How does an antibody grip a surface crowded with lysine and arginine? These side chains are long, flexible and well hydrated, so a partner must make up for the water it displaces. That is the problem posed by this largely helical site on Sle1_048, a Streptomyces protein.

Target sequence: MAITTLAPADYSPAPIADPVTYKEAALLFMETGYPEFQSNLKTVVRKLTRWGTQDGLRTERRGGVDHVSFSDLLEAHARRHPSPGRP

Starting antibody Fv: VH: QVQLQQSGPRLVRPSQTLSLTCAISGDSVSSRGKDWSWIRQSPSRGLEWLGRTDYDGSWENDYAVSVKSRITVNPDTSRNQFTLQLNSVTPEDTALYYCARLGYSVDAFDIWGQGTLVTVSS VL: QSALTQPASVSGSPGQSITISCTGTSSNNIGNNDVSWYQQHPDKAPKVLLYEVSKRPSGVSSRFSGSKSGNTASLTISGLQAEDQADYHCSSDGKNNSLVFGGGTKLTVL

Structure prediction before any mutation:
């Protein structure tokens, strides 16, 4: 049994392991070659931010800027595009 | 229910600054995944996007090239509003000015202010 | 000069289908960009009809549909009704994180 179920009621959540801003994530998605990410950077940022909220992805603020797990965004993409590996 | 309420003067003299305010209710100017834009409309030019302010962890602005040297769009989080300042106006800036939200669940301008007809003339 | 080209006017009779085009220009290619469509009645603010080429917001009739092929997006209105008489505007991404609109199309229902 995990210690978390027997410990005090409140834990601080673990830090996000692979944190990115939505802008950083957008730049990485634009490098993938998928046509839907070959638009304005602002539009790609908006798409990813929308996915993050629709899917309830966890964020952390660092230096006044929200960060999200890049792996979570990759999974959000995969949920919307079941065959994401095809160029 | 989200509403955008515009205010500001309707007559501006050439060379002066046009200033408009858009007050937001039912949403926050600092909401992520949205932007807060000014768009104007005239018979000769149709709809013309002017610029935006948005918050993605920091405040950013983007402006149309045609007005970039003269325009400022500012958020005001304490009053939950955003403003347009357009410097050095000429009669060609006469138009119906709208503020609009680029929506969260709808990736388009889904909420518009009521519009302000601004006349630039002596 | 609009960044996107639309016909200045189109007309149709009640019950017919009509299509309004929105074509990128040499200065603003639509390409892979999303396209939005707005309906505007006289003295009213525009109202979004479609976003991301073909998606309808809640409350927009299924009579409105959209498509894109190459550098041209299309808005189709089926079962034309008198209340569809309005101006229609397309919008897409411009350069340098900007947004652009087409010149607008006046639809007359005869």
């Amino acid at each position: 049994m995990a210690i978390t179920t027997l410990a005090p009621a409140d834990y601080s959540p673990a830090p996000i392991a692979d944190p990115v801003t939505y802008k950083e994530a957008a730049l990485l998605f634009m490098e993938t070659g998928y046509p839907e990410f070959q638009s304005n950077l602002k539009t790609v940022v908006r798409k990813l931010t929308r996915w993050g909220t629709q899917d309830g992805l966890r964020t952390e603020r660092r230096g006044g800027v929200d960060h999200v797990s890049f792996s979570d965004l990759l999974e959000a993409h995969a949920r919307r595009h079941p065959s994401p590996g095809r160029p | 229910q989200v509403q955008l309420q515009q205010s500001g003067p309707r007559l501006v003299r050439p060379s002066q600054t046009l200033s408009l305010t858009c007050a937001i209710s039912g949403d926050s100017v600092s909401s992520r995944g949205k932007d807060w834009s000014w768009i104007r409309q005239s018979p000769s030019r149709g709809l013309e996007w002017l610029g935006r302010t948005d918050y993605d962890g920091s405040w950013e602005n983007d402006y149309a090239v045609s007005v970039k040297s003269r325009i400022t769009v500012n958020p005001d989080t304490s009053r939950n509003q955003f403003t347009l300042q357009l410097n050095s106006v000429t009669p060609e800036d006469t138009a119906l000015y709208y503020c609009a939200r680029l929506g969260y669940s709808v990736d388009a301008f889904d909420i518009w202010g009521q519009g302000t007809l601004v006349t630039v003339s002596s | 000069q609009s960044a996107l080209t639309q016909p200045a006017s189109v007309s149709g009779s009640p019950g017919q289908s009509i299509t309004i085009s929105c074509t990128g220009t040499s200065s603003n290619n639509i390409g892979n960009n999303d396209v939005s469509w707005y309906q505007q009645h006289p003295d009213k603010a525009p109202k979004v009809l479609l976003y991301e080429v073909s998606k309808r917001p809640s409350g927009v009739s299924s009579r409105f549909s959209g498509s894109k092929s190459g550098n041209t997006a299309s808005l189709t209105i089926s079962g034309l009704q008198a209340e569809d008489q309005a101006d229609y505007h397309c919008s897409s991404d411009g350069k340098n994180n900007s947004l652009v609109f087409g010149g607008g199309t006046k639809l007359t229902v005869l």

Every structure and outcome here comes from computation, with nothing measured at the bench. Binder residues carry HC or LC, for heavy or light chain, and unprefixed residues belong to the target. Numbering runs sequentially along each chain.

Is the binder worse after HC E60A? Yes, it is predicted to bind far worse than the start. HC E60, in CDR-H2, forms a salt bridge with K23. Alanine removes the charge, and the candidate cannot be placed reliably on the target, suggesting that this acid helps anchor the complex. The start remains the working design.

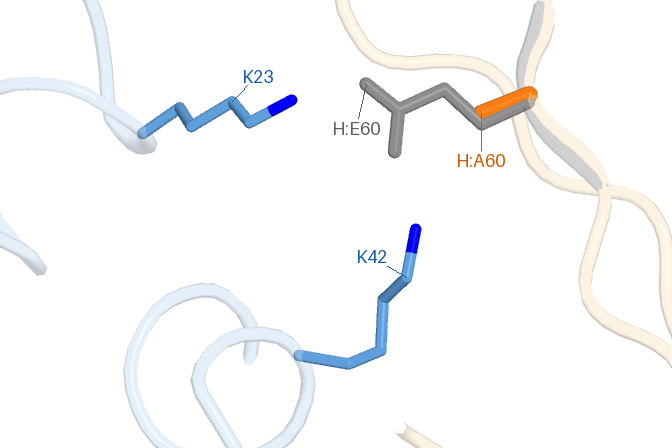
HC E60A near K23 and K42, laid onto the earlier pose, with the old side chain gray, the new one orange and target residues blue. Only one of the repeated predictions is pictured each time, with dashes for its possible hydrogen bonds; the text follows the consensus of the predictions, so the two can differ.

Suppose we swap in HC D56E: is that an upgrade? No, the prediction is more of a wash. This CDR-H2 aspartate only grazes K23 and V45. Glutamate, one carbon longer, rests against V45 and hydrogen-bonds to T49, but the extra reach brings no clear benefit, and the candidate is set aside.

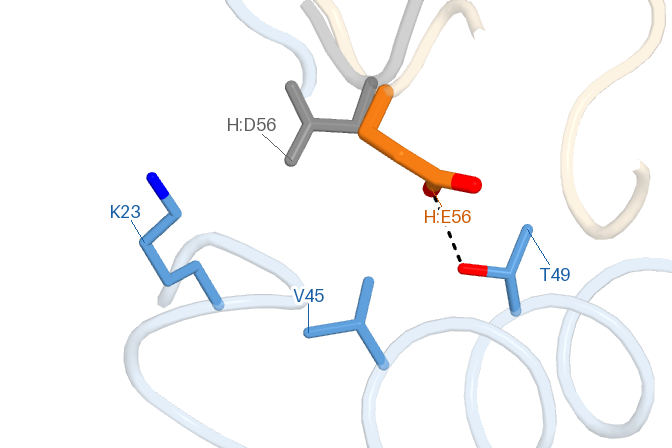
HC D56E with K23, V45 and T49.

Does HC G33N/D56E make a better binder than the working design? Yes, it is predicted to be the better one. In CDR-H1, HC G33 merely brushes R46 and T49, whereas asparagine has a side chain to lay against T49. HC E56 this time just skims V65. Nearby, HC Y104 shifts its packing from R50 to T49 and loses a hydrogen bond to the Q54 backbone. A closer fit around T49 may help, though the asparagine is never tested alone. Both edits enter the working design.

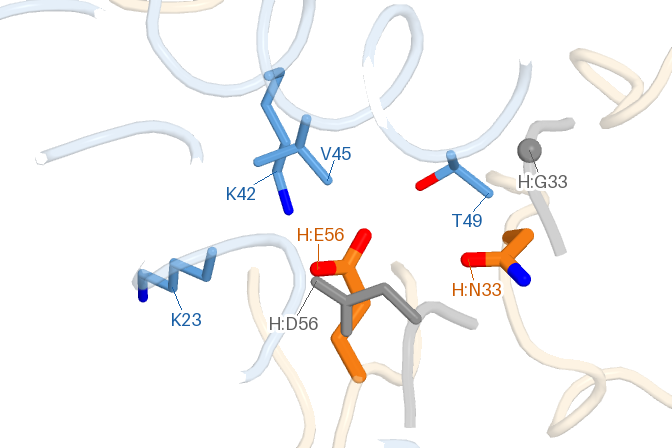
HC G33N/D56E with K23, K42, V45 and T49.

Does binding suffer with HC R32Y/LC G94H? Yes, it is modelled as worse. HC R32, in CDR-H1, sits near the like charge of R61 but pairs with D66. Tyrosine gives up that salt bridge to lean on R61 and hydrogen-bond to the G64 backbone. In CDR-L3, LC G94 bonds to N40 through its backbone, while histidine finds no lasting contact. Either loss could be responsible, and neither edit is kept.

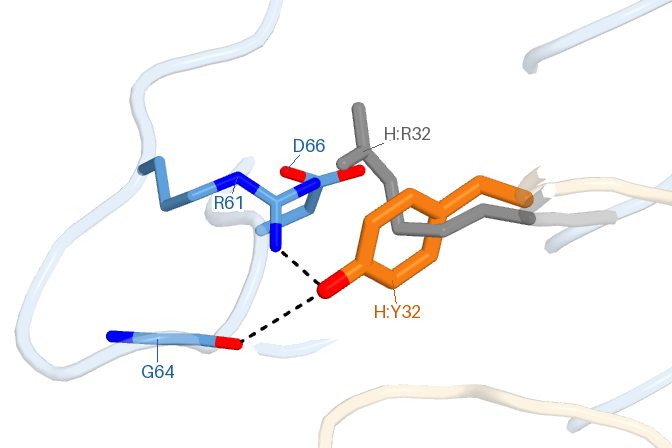
HC R32Y with R61, G64 and D66, the old binder laid onto the new pose.

Would putting in HC G103E be an upgrade? Yes, a predicted upgrade, and it is carried forward. Neither glycine nor glutamate holds a contact with the target at this CDR-H3 position. Elsewhere, HC S105 settles against T53, LC D34 gains a salt bridge with K47, and the LC N96 backbone bonds to N40. The effect may be indirect, through loop shape or added negative charge near a basic surface.

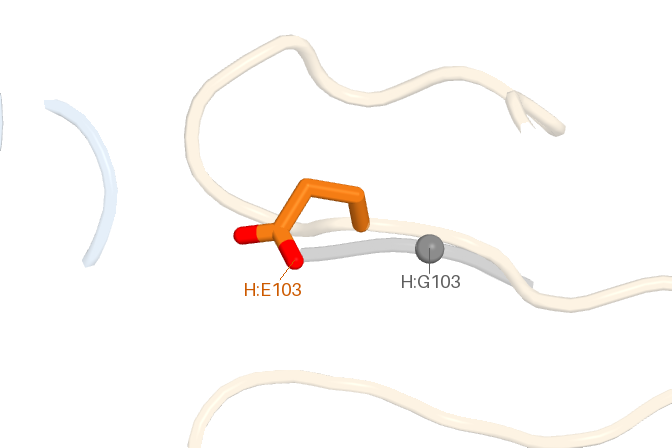
HC G103E, with no target residue near enough to draw.

Is the HC A108G version the better binder? Yes, it is computed to bind better, and it becomes the working design. This CDR-H3 position has no steady hold on the target before or after, so contacts do not explain the gain. Glycine may allow a backbone shape that alanine resists.

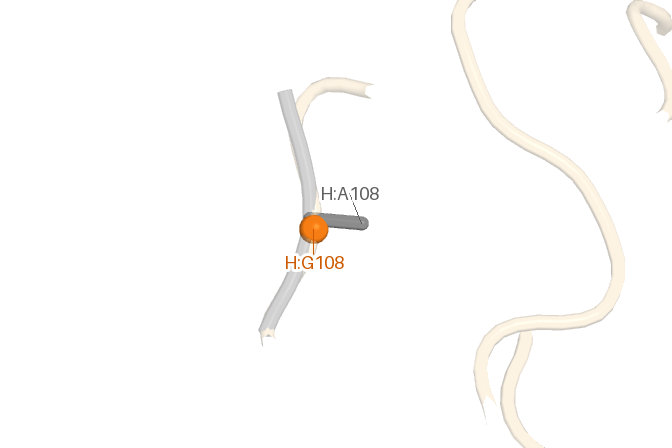
HC A108G, with no target residue close enough to show.

Are we worse off after LC E52W? Yes, predicted binding is worse. This CDR-L2 glutamate lies against R50, pairs with its charge and hydrogen-bonds to Q54. Tryptophan touches both residues but supplies neither polar interaction, and HC D107 stops packing against R50. Bulk seems a poor substitute for charge here, so the glutamate stays.

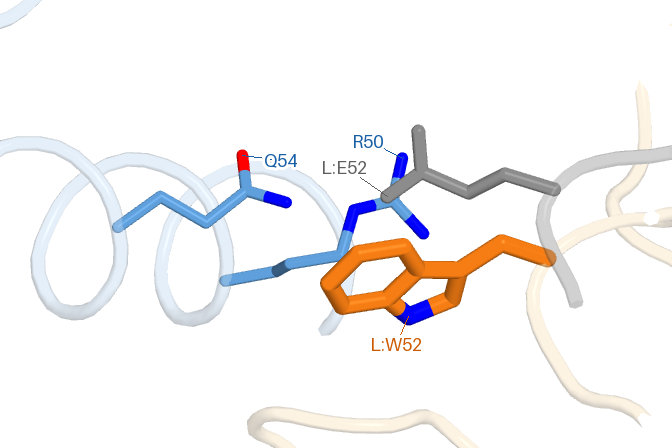
LC E52W with R50 and Q54.

Suppose we try HC S105T: does binding improve? No, it is predicted to stay about the same. The CDR-H3 serine lightly touches R50, T53 and Q54. Threonine, with its extra methyl group, nestles against T53, and the HC Y104 backbone gains a hydrogen bond to R50. These additions apparently count for little, and the working design keeps serine.

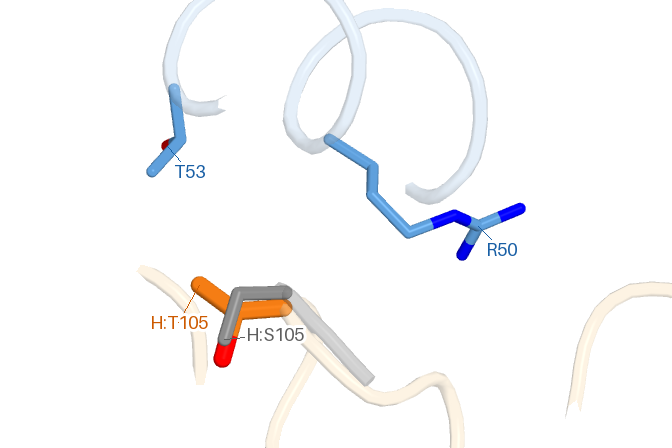
HC S105T with R50 and T53.

Is the LC N96T candidate better than the working design? No, it is expected to be a poorer binder. LC N96, in CDR-L3, hydrogen-bonds to N40 through its backbone. Threonine loses that contact, and neighbouring LC N97 loses its own backbone bond to N40. A side chain that branches so near the main chain may alter the loop's shape. The edit is dropped.

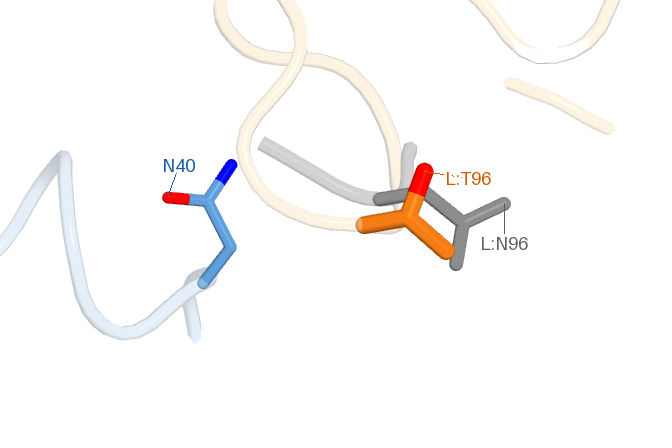
LC N96T beside N40.

Does HC Y104S/LC K95Y weaken the binder? Yes, predicted binding is far worse. The ring of HC Y104, in CDR-H3, lies against R46 and T49, while the small serine only skirts N40, K42, T43 and R46. In CDR-L3, LC K95 scarcely reaches N40, but its replacement packs against and hydrogen-bonds to R61, with the whole antibody in a different pose. Losing the HC ring may unseat it, or the new LC ring may draw it away. Neither edit is retained.

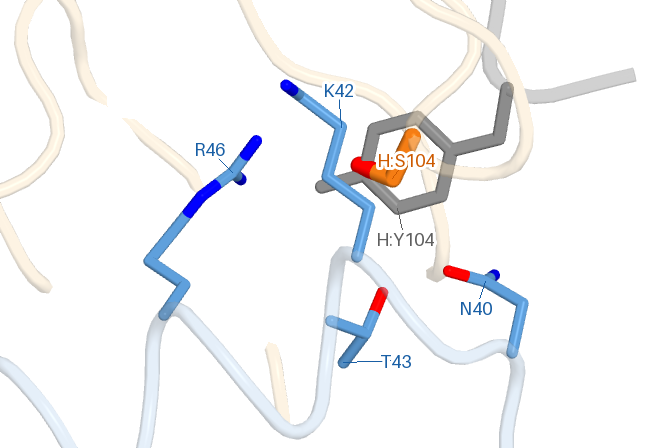
HC Y104S with N40, K42, T43 and R46, the old binder laid onto the new pose.

Would swapping in LC D34W/S98N be a step up? No, it is a large predicted downgrade. LC D34, in CDR-L1, forms salt bridges with K47 and R50, while LC S98, in CDR-L3, hardly meets N40. The edited antibody has no dependable placement, so its contacts cannot be read. Replacing the acid with a bulky ring is the likelier cause, although the pair is not separated. The working design stands.

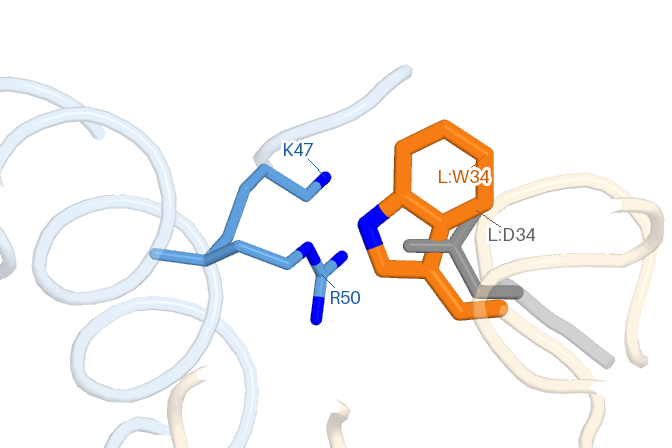
LC D34W with K47 and R50.

Does the HC R32Y/D107G version outdo the working design? No, it is modelled as a far poorer binder. Tyrosine again forfeits the D66 salt bridge, resting against R61 and V65 and bonding to the G64 backbone. HC D107, in CDR-H3, pairs with both R46 and R50, whereas glycine leaves only a faint touch on R50. The lost charge pairs plausibly explain the fall, in unknown shares, and both edits are discarded.

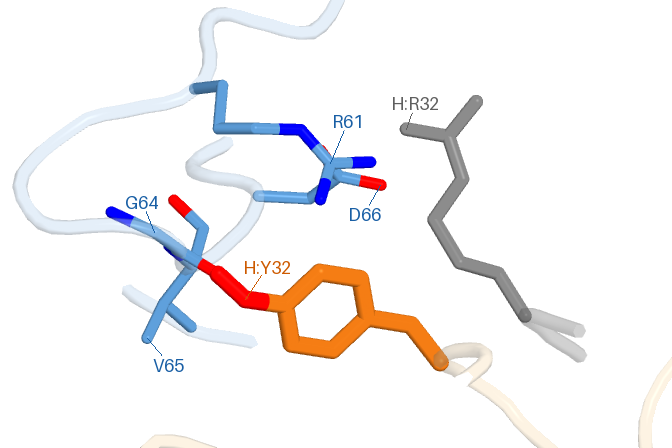
HC R32Y with R61, G64, V65 and D66.

Is the binder worse after HC D54E? Yes, it is computed to bind worse. Both acids form a salt bridge from CDR-H2 to K42, so the contacts offer no explanation. The longer chain may simply fit less comfortably, and aspartate stays.

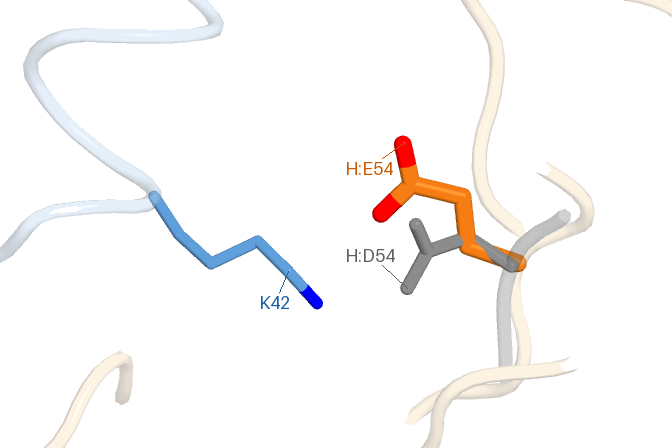
HC D54E beside K42.

Suppose we introduce HC N33G/LC D93S: is that an upgrade? Yes, predicted binding improves. Restoring glycine in CDR-H1 loosens the contact with T49. In CDR-L3, serine gives up the aspartate's salt bridge with R46, keeps a hydrogen bond to T43 and adds one to S39. Meanwhile HC L102 settles on R46, the HC Y104 backbone bonds to R50, and LC N97 bonds to the L41 backbone. The LC D34 bridge to R50 goes, as do the backbone bonds from LC N96 and LC N97 to N40. The interface seems to resettle favourably, though neither edit can take sole credit. Both are kept.

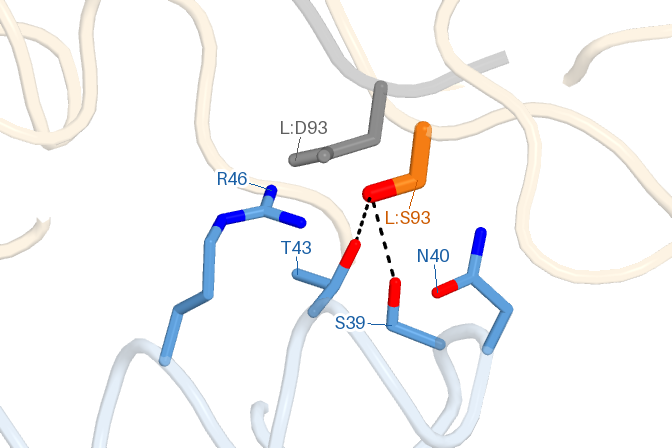
LC D93S with S39, N40, T43 and R46.

Does HC R32D/LC N97D leave us with a weaker binder? Yes, the prediction is worse. HC D32 now pairs with R61 but faces the like charge of D66, reversing the arginine's arrangement. In CDR-L3, LC D97 preserves the asparagine's packing against K42 and its bonds to the L41 and K42 backbones. That points toward the charge reversal without isolating it, and neither edit is adopted.

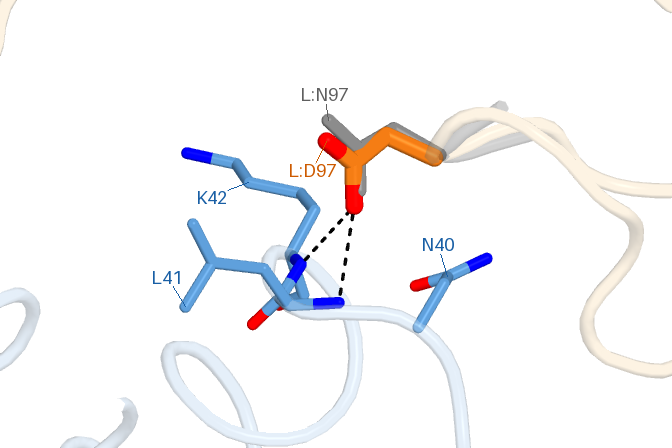
LC N97D with N40, L41 and K42.

The best design overall carries HC D56E/G103E/A108G and LC D93S. It has a confidently modelled interface and is predicted to bind far better than the start.

Final sequence: VH: QVQLQQSGPRLVRPSQTLSLTCAISGDSVSSRGKDWSWIRQSPSRGLEWLGRTDYEGSWENDYAVSVKSRITVNPDTSRNQFTLQLNSVTPEDTALYYCARLEYSVDGFDIWGQGTLVTVSS VL: QSALTQPASVSGSPGQSITISCTGTSSNNIGNNDVSWYQQHPDKAPKVLLYEVSKRPSGVSSRFSGSKSGNTASLTISGLQAEDQADYHCSSSGKNNSLVFGGGTKLTVL

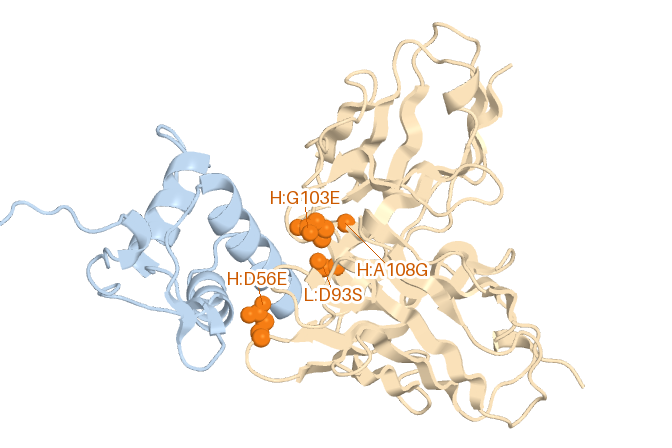
The whole final complex, with the target pale blue, the binder pale orange and side chains that differ from the start as orange spheres.

What, then, does this target want? The predictions favour well-placed acids facing its basic residues: HC E60 at K23 and K42, HC D54 and framework HC D62 at K42, HC D107 at R46 and R50, LC D34 at K47, and LC E52 at R50. Around these, the favoured design holds HC R32 against D66, packs the nonpolar HC L102 and aromatic HC Y104 against the helix, and uses small or polar CDR-L3 residues to hydrogen-bond from S39 to T43. HC E103 and HC G108 help without steady target contact.

The predictions disfavour removing the anchoring acids or exchanging them for tryptophan, lengthening HC D54, and putting threonine at LC N96. Every candidate that replaces HC R32 or HC Y104 also fares worse, though always alongside another edit. Even on so basic a site, placement appears to matter more than charge alone, since the best design gives up the salt bridge made by LC D93.